The target is a ROK family transcriptional regulator from Actinomycetota.

Target sequence: MTTVDHLRQVRLGNLRTVLLALVDKPGSRADLAARTGLTKATLSNLTEPLLANGVLVEEPATLTGVGRPSKPLRFHPAGPVAIGVEVNVEHLAVEVLGLDGDTVHRHRVHADNRRATANEVLGRVVGLVEQFTGDRAVLGVGLAVPGVVHDGTVVRAPNLPNLVGEDLAAQLSSRLGREVELDNEANLAALAHLWPKHLAGEDFVHVTADVGIGAGVVLAGEVYRGVSGFAGELGHVVIERDGVECTCGSRGCVERYAGLDVMLRDAGRTHLDDLAEALRTDERARTAVREAGRALGVGLATLMNLFDVPTVVLGGSYAVLHEHLSVAIRSEMDIRVLAGGERHTRLIASPLGEFAVVRGAAGLVTRRTVQQPERLYA

Starting binder sequence: SIMDYDELENYLKEGEAMIKDDDVSNEEIIKFIRRFEKRVPKALPEPRPFGYEVLNQLREKLRAR

Predicted complex (target, then binder):
Amino acid sequence: MTTVDHLRQVRLGNLRTVLLALVDKPGSRADLAARTGLTKATLSNLTEPLLANGVLVEEPATLTGVGRPSKPLRFHPAGPVAIGVEVNVEHLAVEVLGLDGDTVHRHRVHADNRRATANEVLGRVVGLVEQFTGDRAVLGVGLAVPGVVHDGTVVRAPNLPNLVGEDLAAQLSSRLGREVELDNEANLAALAHLWPKHLAGEDFVHVTADVGIGAGVVLAGEVYRGVSGFAGELGHVVIERDGVECTCGSRGCVERYAGLDVMLRDAGRTHLDDLAEALRTDERARTAVREAGRALGVGLATLMNLFDVPTVVLGGSYAVLHEHLSVAIRSEMDIRVLAGGERHTRLIASPLGEFAVVRGAAGLVTRRTVQQPERLYA
Amino acid sequence: SIMDYDELENYLKEGEAMIKDDDVSNEEIIKFIRRFEKRVPKALPEPRPFGYEVLNQLREKLRAR
């Protein structure tokens, strides 16, 4: 490695440090120098090209009544954006996201993607992206799918089998003329709770129910995908050896006891909103959700004993039902997690609602950009 | 004036090319050293040692000849 290569590595590493500080909050060059340990001269040198090309903007000086006025730097409100796209069975969603995590546009539209070819689904995605991109510079596109992703392709997608084996990232990239990254929706929902703001503050498992159970595991500040993309299949962890038959071919999977479809059926309800309201007064609904929470708690306890992760983030339908689920989940985890006597597991209801996946898809791009910031100088 | 990352990189490229060029004259190396050594103290603090590293390698090359 040459001395020129080492210089470039130092420059990019320092730029990454400055950009991470700006993702956290705006600051003057002096403030950023103090927060990063870099000199003010280095801050000015690293940020000047980004001011010139509209990635950053310098705000007017603020007077606090003490000390000299300061001119904070921040990501430009009209600057480059990342685009996140979610493809799901009955909808598409798009989010246009600034480098600071500011949502510029966010939209969901109904689409029957199960009955479409991969080419037709990609055509719908192109239309949606072009509708919301406008004249903003685009850093790239993140694409979320309800399937297992390995080496940039969907290798398994029971709910959208028409996508399996397609190189969706390459095909979409060719059609848009933009870089595309593809990932599983459960992993991207987890990423949305990690980046740009770490909502848990520590390693966690994000778990949700919709069509099936989705989970994403965050270890050492990174989404853990496994060697083949199958990490985090909590829904198929066996909690009852000779239990209920699962469509995966096994028996006793968590999903067959804690899935949204199971709670609705056992409560005699057809929609999540009706179930959530019924929990106020209907004992059948309360029993259904309590039993699902116990089953989910057993599966989560197994996962915690394997990974020693201190926090569970309840997303989607589990966030909606969290008051009733959390009691049962905690009861089972307190008994079964070996570290439970040493450390209480935290349960958090996700605040992100229905846009967690598409937010994570956009975040995939903004995070990569901050981690590999040389493209921002182009 | 401060020597920014771009100016330092250009000097490092020129210096490294001279280090690798067995046919470069001593006169050319000396002229480059004199020009570069005046600027290295003005480099940003973090990358400044790379400037001195290249200067030292060129000085070693002259001594080996």

All structures and effects on binding described here are inferred by computation, and none has been measured.

The first mutant is Y5->Q, in helix 1 of the binder, where the tyrosine lies against target L7, R11 and L46 and hydrogen-bonds to target N14. Predicted binding is greatly reduced, and the starting design remains the parent sequence. The mutant cannot be placed reliably on the target. Glutamine can still form hydrogen bonds, so the likely loss is the broad ring that covers the leucines and the arginine's side chain.

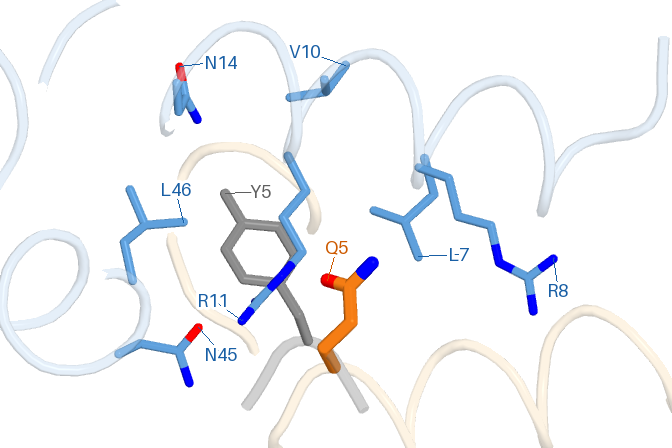
Binder Y5->Q, with the old side chain in gray, the new one in orange and target residues, including L7, R11, N14 and L46, in blue. Here and below, any dashes link polar atoms that lie close in one sampled model; the text follows the consensus of the predictions, so the two can differ.

L12->I changes a helix 1 leucine that rests on target T3 and L7. The replacement is predicted to be harmless but brings no gain, so the parent sequence keeps leucine. Isoleucine holds on to target T3 and trades L7 for V4, which suggests that this spot accepts some variation in the shape of an aliphatic side chain.

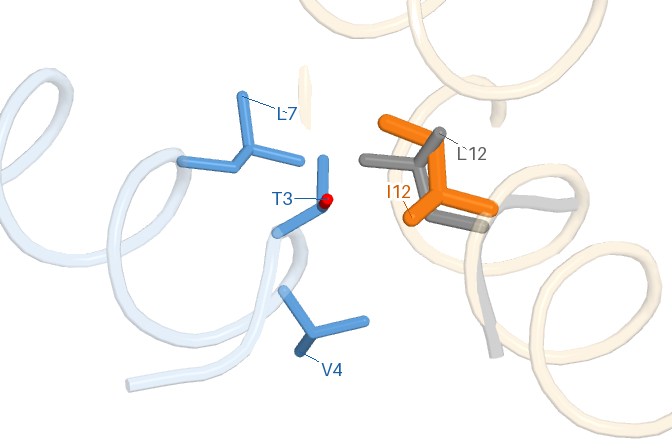
Binder L12->I beside target T3, V4 and L7.

Y5->F removes only the hydroxyl from the tyrosine that contacts target L7, R11, N14 and L46. This mutant scores above the parent sequence and takes its place. Phenylalanine keeps the packing on target L7, R11 and L46 and gives up the bond to N14, while binder E46 gains a hydrogen bond to the backbone of target T39. Set beside the glutamine result, this argues that the ring is what matters and that its polar tip is dispensable.

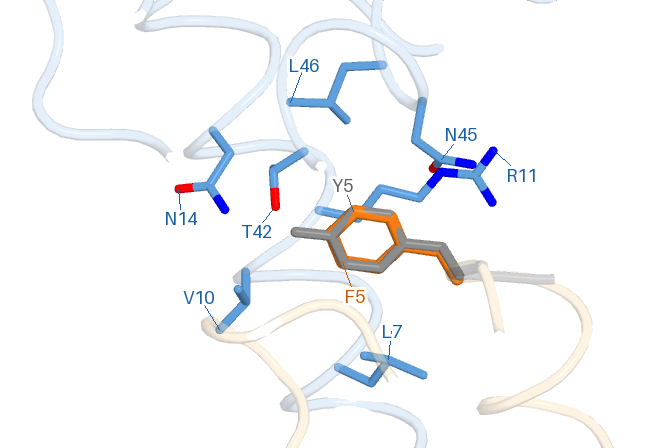
Binder Y5->F among target L7, R11, N14 and L46.

F5->M + K13->L + E46->K + V54->A alters helices 1 and 3 together. Binder F5 covers target L7, R11 and L46, and binder K13 touches target V4 near the like charge of R8. Binder E46 lies against target L38 and T42, hydrogen-bonding to T42 and the T39 backbone, while binder V54 meets target T3. The combination is predicted to be very harmful and is dropped. With no trustworthy model of the complex, I cannot single out a cause, though losing the ring and reversing the charge at binder position 46 are both plausible.

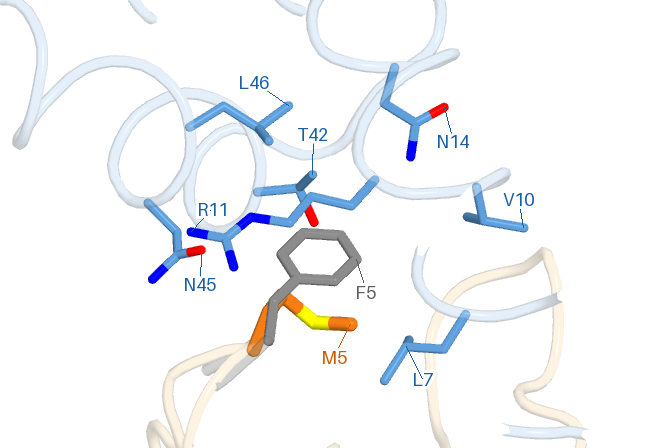
Binder F5->M, laid onto the pose of the parent sequence, near target L7, R11 and L46.

In L44->Q, the residue replaced sits in a binder loop and leans on target A41, T42 and N45. The mutant scores far below the parent sequence, so leucine stays. No convincing bound arrangement emerges. Glutamine is roughly as large as leucine, so the trouble probably comes from putting a polar amide where a nonpolar side chain fits against the target helix.

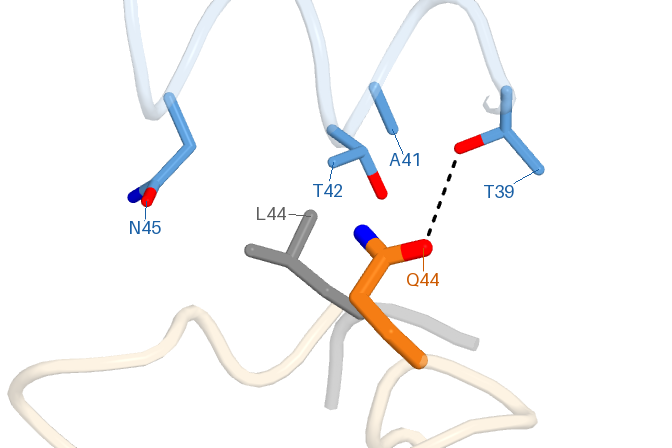
Binder L44->Q with target T39, A41, T42 and N45.

E46->S shortens the helix 3 glutamate that reaches target L38, T42 and the backbone of T39. Predicted binding is sharply reduced, and the replacement is discarded. Serine finds a hydrogen bond to target N14, but the glutamate's contacts disappear, and binder L44 also slips off target T42. Serine appears too short to hold this part of the site, and the missing charge may matter as well.

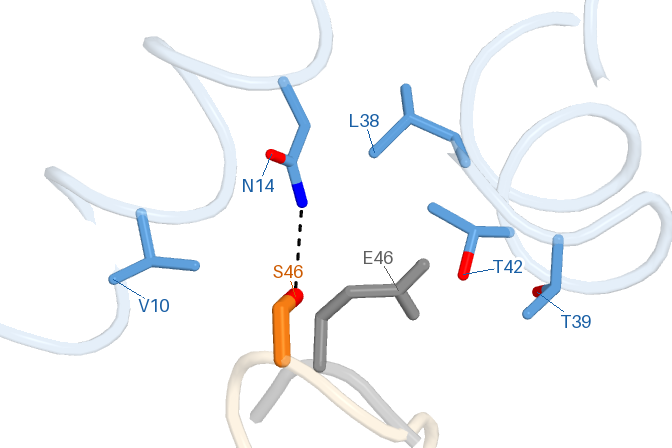
Binder E46->S amid target N14, L38, T39 and T42.

Next comes L8->A + L12->A + E46->R + E53->Y. Both binder leucines touch target L7, and the one at position 12 also meets target T3. Binder E46 engages target L38, T39 and T42, whereas binder E53, in helix 3, only grazes target T3. Together the replacements are predicted to be strongly harmful, and none is kept. The complex is too uncertain to read contacts from. The alanines may leave target L7 poorly covered, and arginine cannot accept hydrogen bonds as glutamate does, but these effects cannot be separated here.

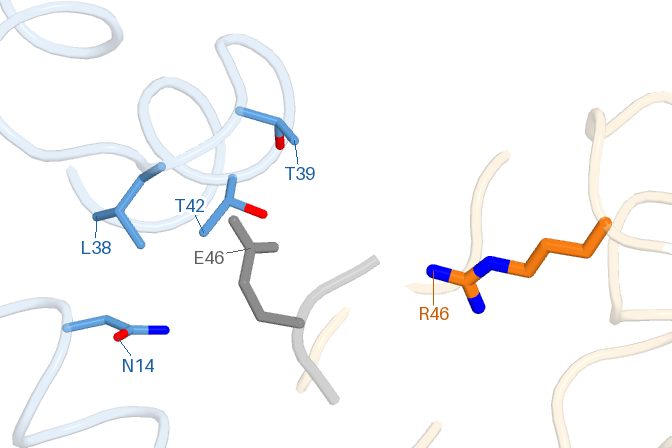
Binder E46->R, superimposed on the pose of the parent sequence, with target N14, L38, T39 and T42.

P47->I replaces a proline early in helix 3 that contacts target L7. Predicted binding is improved, and I47 joins F5 in the parent sequence. Isoleucine touches the same leucine, and the differences lie elsewhere: binder D4 hydrogen-bonds to target N45, binder F5 reaches target T42, and binder E46 adds a hydrogen bond to target T39, while binder E9 loses touch with target L7. A larger nonpolar side chain, or release of proline's backbone constraint, may let the binder seat itself better.

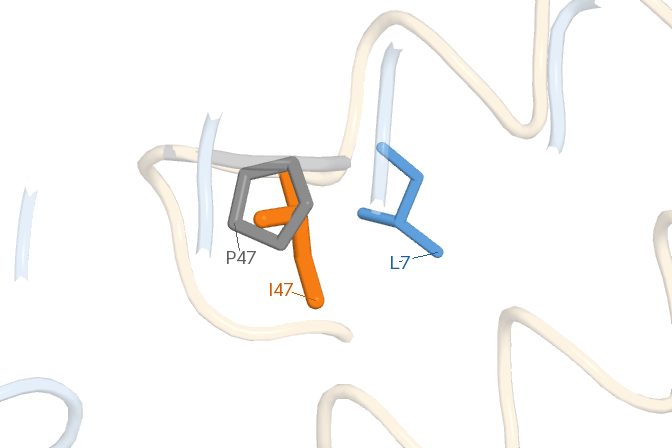
Binder P47->I next to target L7.

The mutant L8->G + E16->D + P45->E + Q57->M again spans two helices. In helix 1, binder L8 rests on target L7, and binder E16 lies against target T3, hydrogen-bonding to its side chain and backbone. In helix 3, binder P45 sits on target T39, and binder Q57 hardly reaches target T3. The set is predicted to be helpful, and all of it passes into the parent sequence.

Binder D16 keeps the bonds to target T3, adds one to the V4 backbone and packs against both T2 and T3. Binder G8, E45 and M57 make only glancing contact. Elsewhere, binder E9 regains target L7 and forms a salt bridge with target R11, and binder E46 shifts its packing from target L38 to V10. Binder D4 loses its bond to target N45, and binder L44 leaves target T42. The shorter aspartate may be well suited to the exposed backbone at the start of the target helix, but no mutant tests it alone.

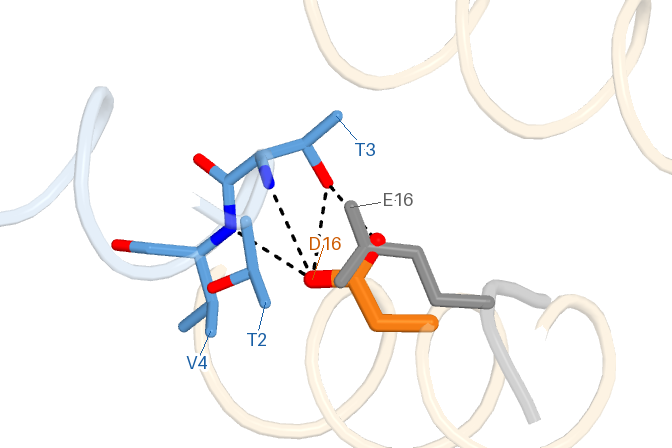
Binder E16->D alongside target T2, T3 and V4.

L44->D puts a charge in place of the loop leucine, which now rests on target A41 and N45. It scores far below the parent sequence and is not retained. Aspartate hydrogen-bonds to target N45, and binder E45 picks up bonds to target T39 and T42, but the leucine's packing is gone. Binder F5 also loses target T42 and L46, and the salt bridge from binder D6 to target R11 breaks. As with glutamine, a polar group seems a poor substitute for nonpolar contact here.

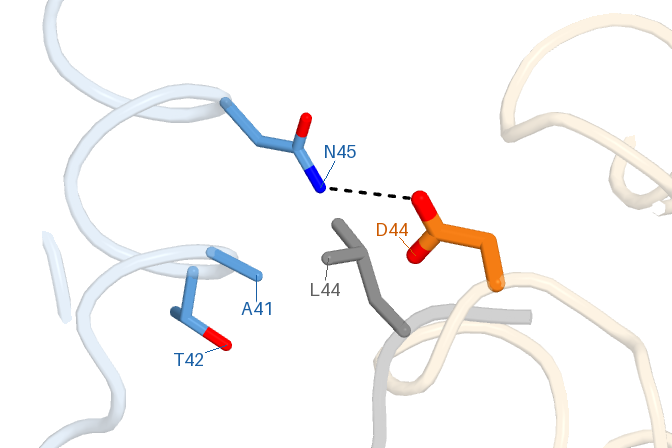
Binder L44->D facing target A41, T42 and N45.

D4->I + D16->N + L44->M + E46->S involves both loop and helix positions. In the loops, binder D4 brushes target N45, and binder L44 contacts target A41 and N45. Binder D16 engages target T2, T3 and V4, while binder E46 now lies against target V10 and T42 and hydrogen-bonds to N14 and T42. Predicted binding is severely reduced, leaving the parent sequence as it is. There is no dependable pose to inspect. E46->S is a reasonable suspect, given its effect alone in an earlier background, though the other replacements may contribute.

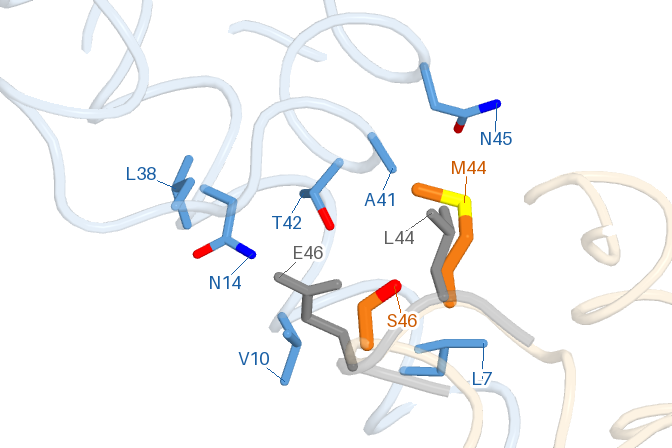
Binder E46->S + L44->M, overlaid on the pose of the parent sequence, near target V10, N14, A41, T42 and N45.

E9->Q neutralizes a helix 1 glutamate that runs along target V4, L7 and R8 and forms salt bridges with R8 and R11. This is predicted to be highly harmful, so glutamate is kept. Glutamine makes only a hydrogen bond to target R8. Binder E45 gains bonds to target T39 and T42, but binder F5 leaves target T42 and L46, and binder D6 loses its bridge to target R11. Since the two side chains are so alike in shape, charge is the likely deciding factor.

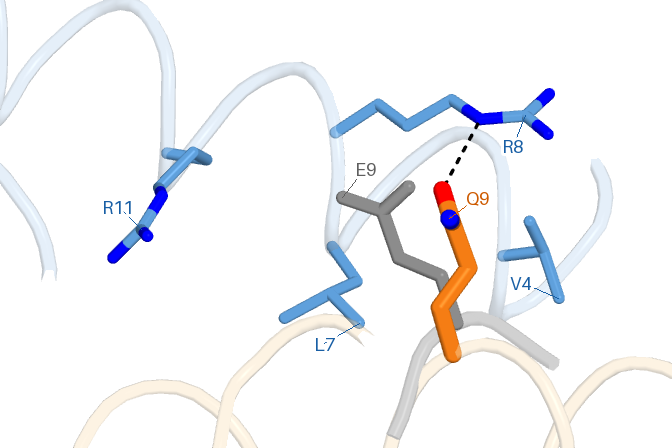
Binder E9->Q with target V4, L7, R8 and R11.

E9->F exchanges the same glutamate, with its contacts to target V4, L7, R8 and R11, for an aromatic ring. The mutant scores far below the parent sequence and is set aside. Phenylalanine preserves the packing on target V4, L7 and R8 but cannot form the salt bridges. Binder F5 and D6 suffer the same losses as with glutamine, despite new contacts from binder E45 to target T39 and T42. Packing alone apparently cannot replace a negative charge beside these arginines.

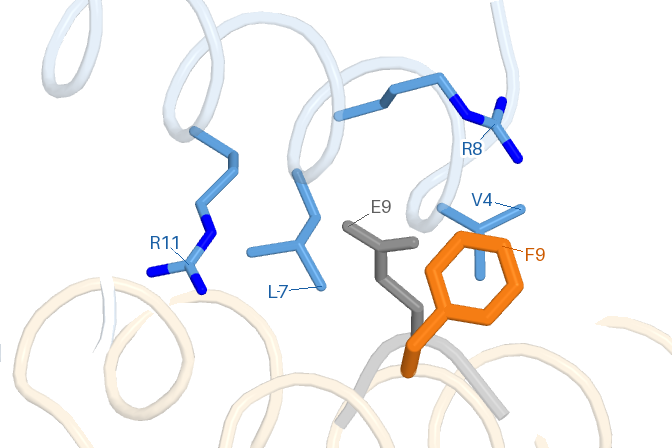
Binder E9->F against target V4, L7, R8 and R11.

The best design overall carries Y5->F + L8->G + E16->D + P45->E + P47->I + Q57->M. It scores far above the starting binder, and its interface is predicted with confidence.

Final binder sequence: SIMDFDEGENYLKEGDAMIKDDDVSNEEIIKFIRRFEKRVPKALEEIRPFGYEVLNMLREKLRAR

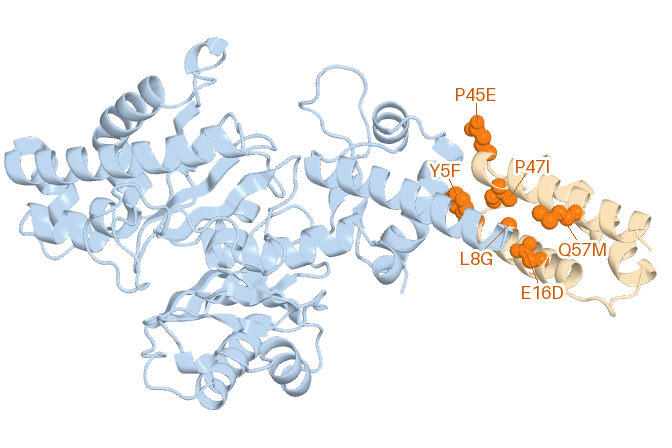
The whole final complex, with the target in pale blue, the binder in pale orange and the side chains that differ from the start as orange spheres.

The predictions favor a binder that surrounds target L7 with nonpolar side chains. Binder position 5 does best with an aromatic ring, phenylalanine ahead of tyrosine, spanning target L7, R11, T42 and L46. Isoleucine is preferred to proline at binder position 47, leucine or isoleucine serves at 12, and binder L44 supplies nonpolar contact with target A41 and N45. Binder F50 also covers target H6, L7 and V10, though no mutant tests it.

Around that patch, the predictions favor acidic residues: binder E9 paired with target R8 and R11, and a long glutamate at binder position 46 reaching target T42 and N14. Binder D6 at target R11 and binder D16 at the target T3 and V4 backbone fit this pattern, on less direct evidence. The changes to avoid are removing the ring at binder position 5, neutralizing 9, making 44 polar and shortening 46 to serine, even when a new hydrogen bond appears in exchange.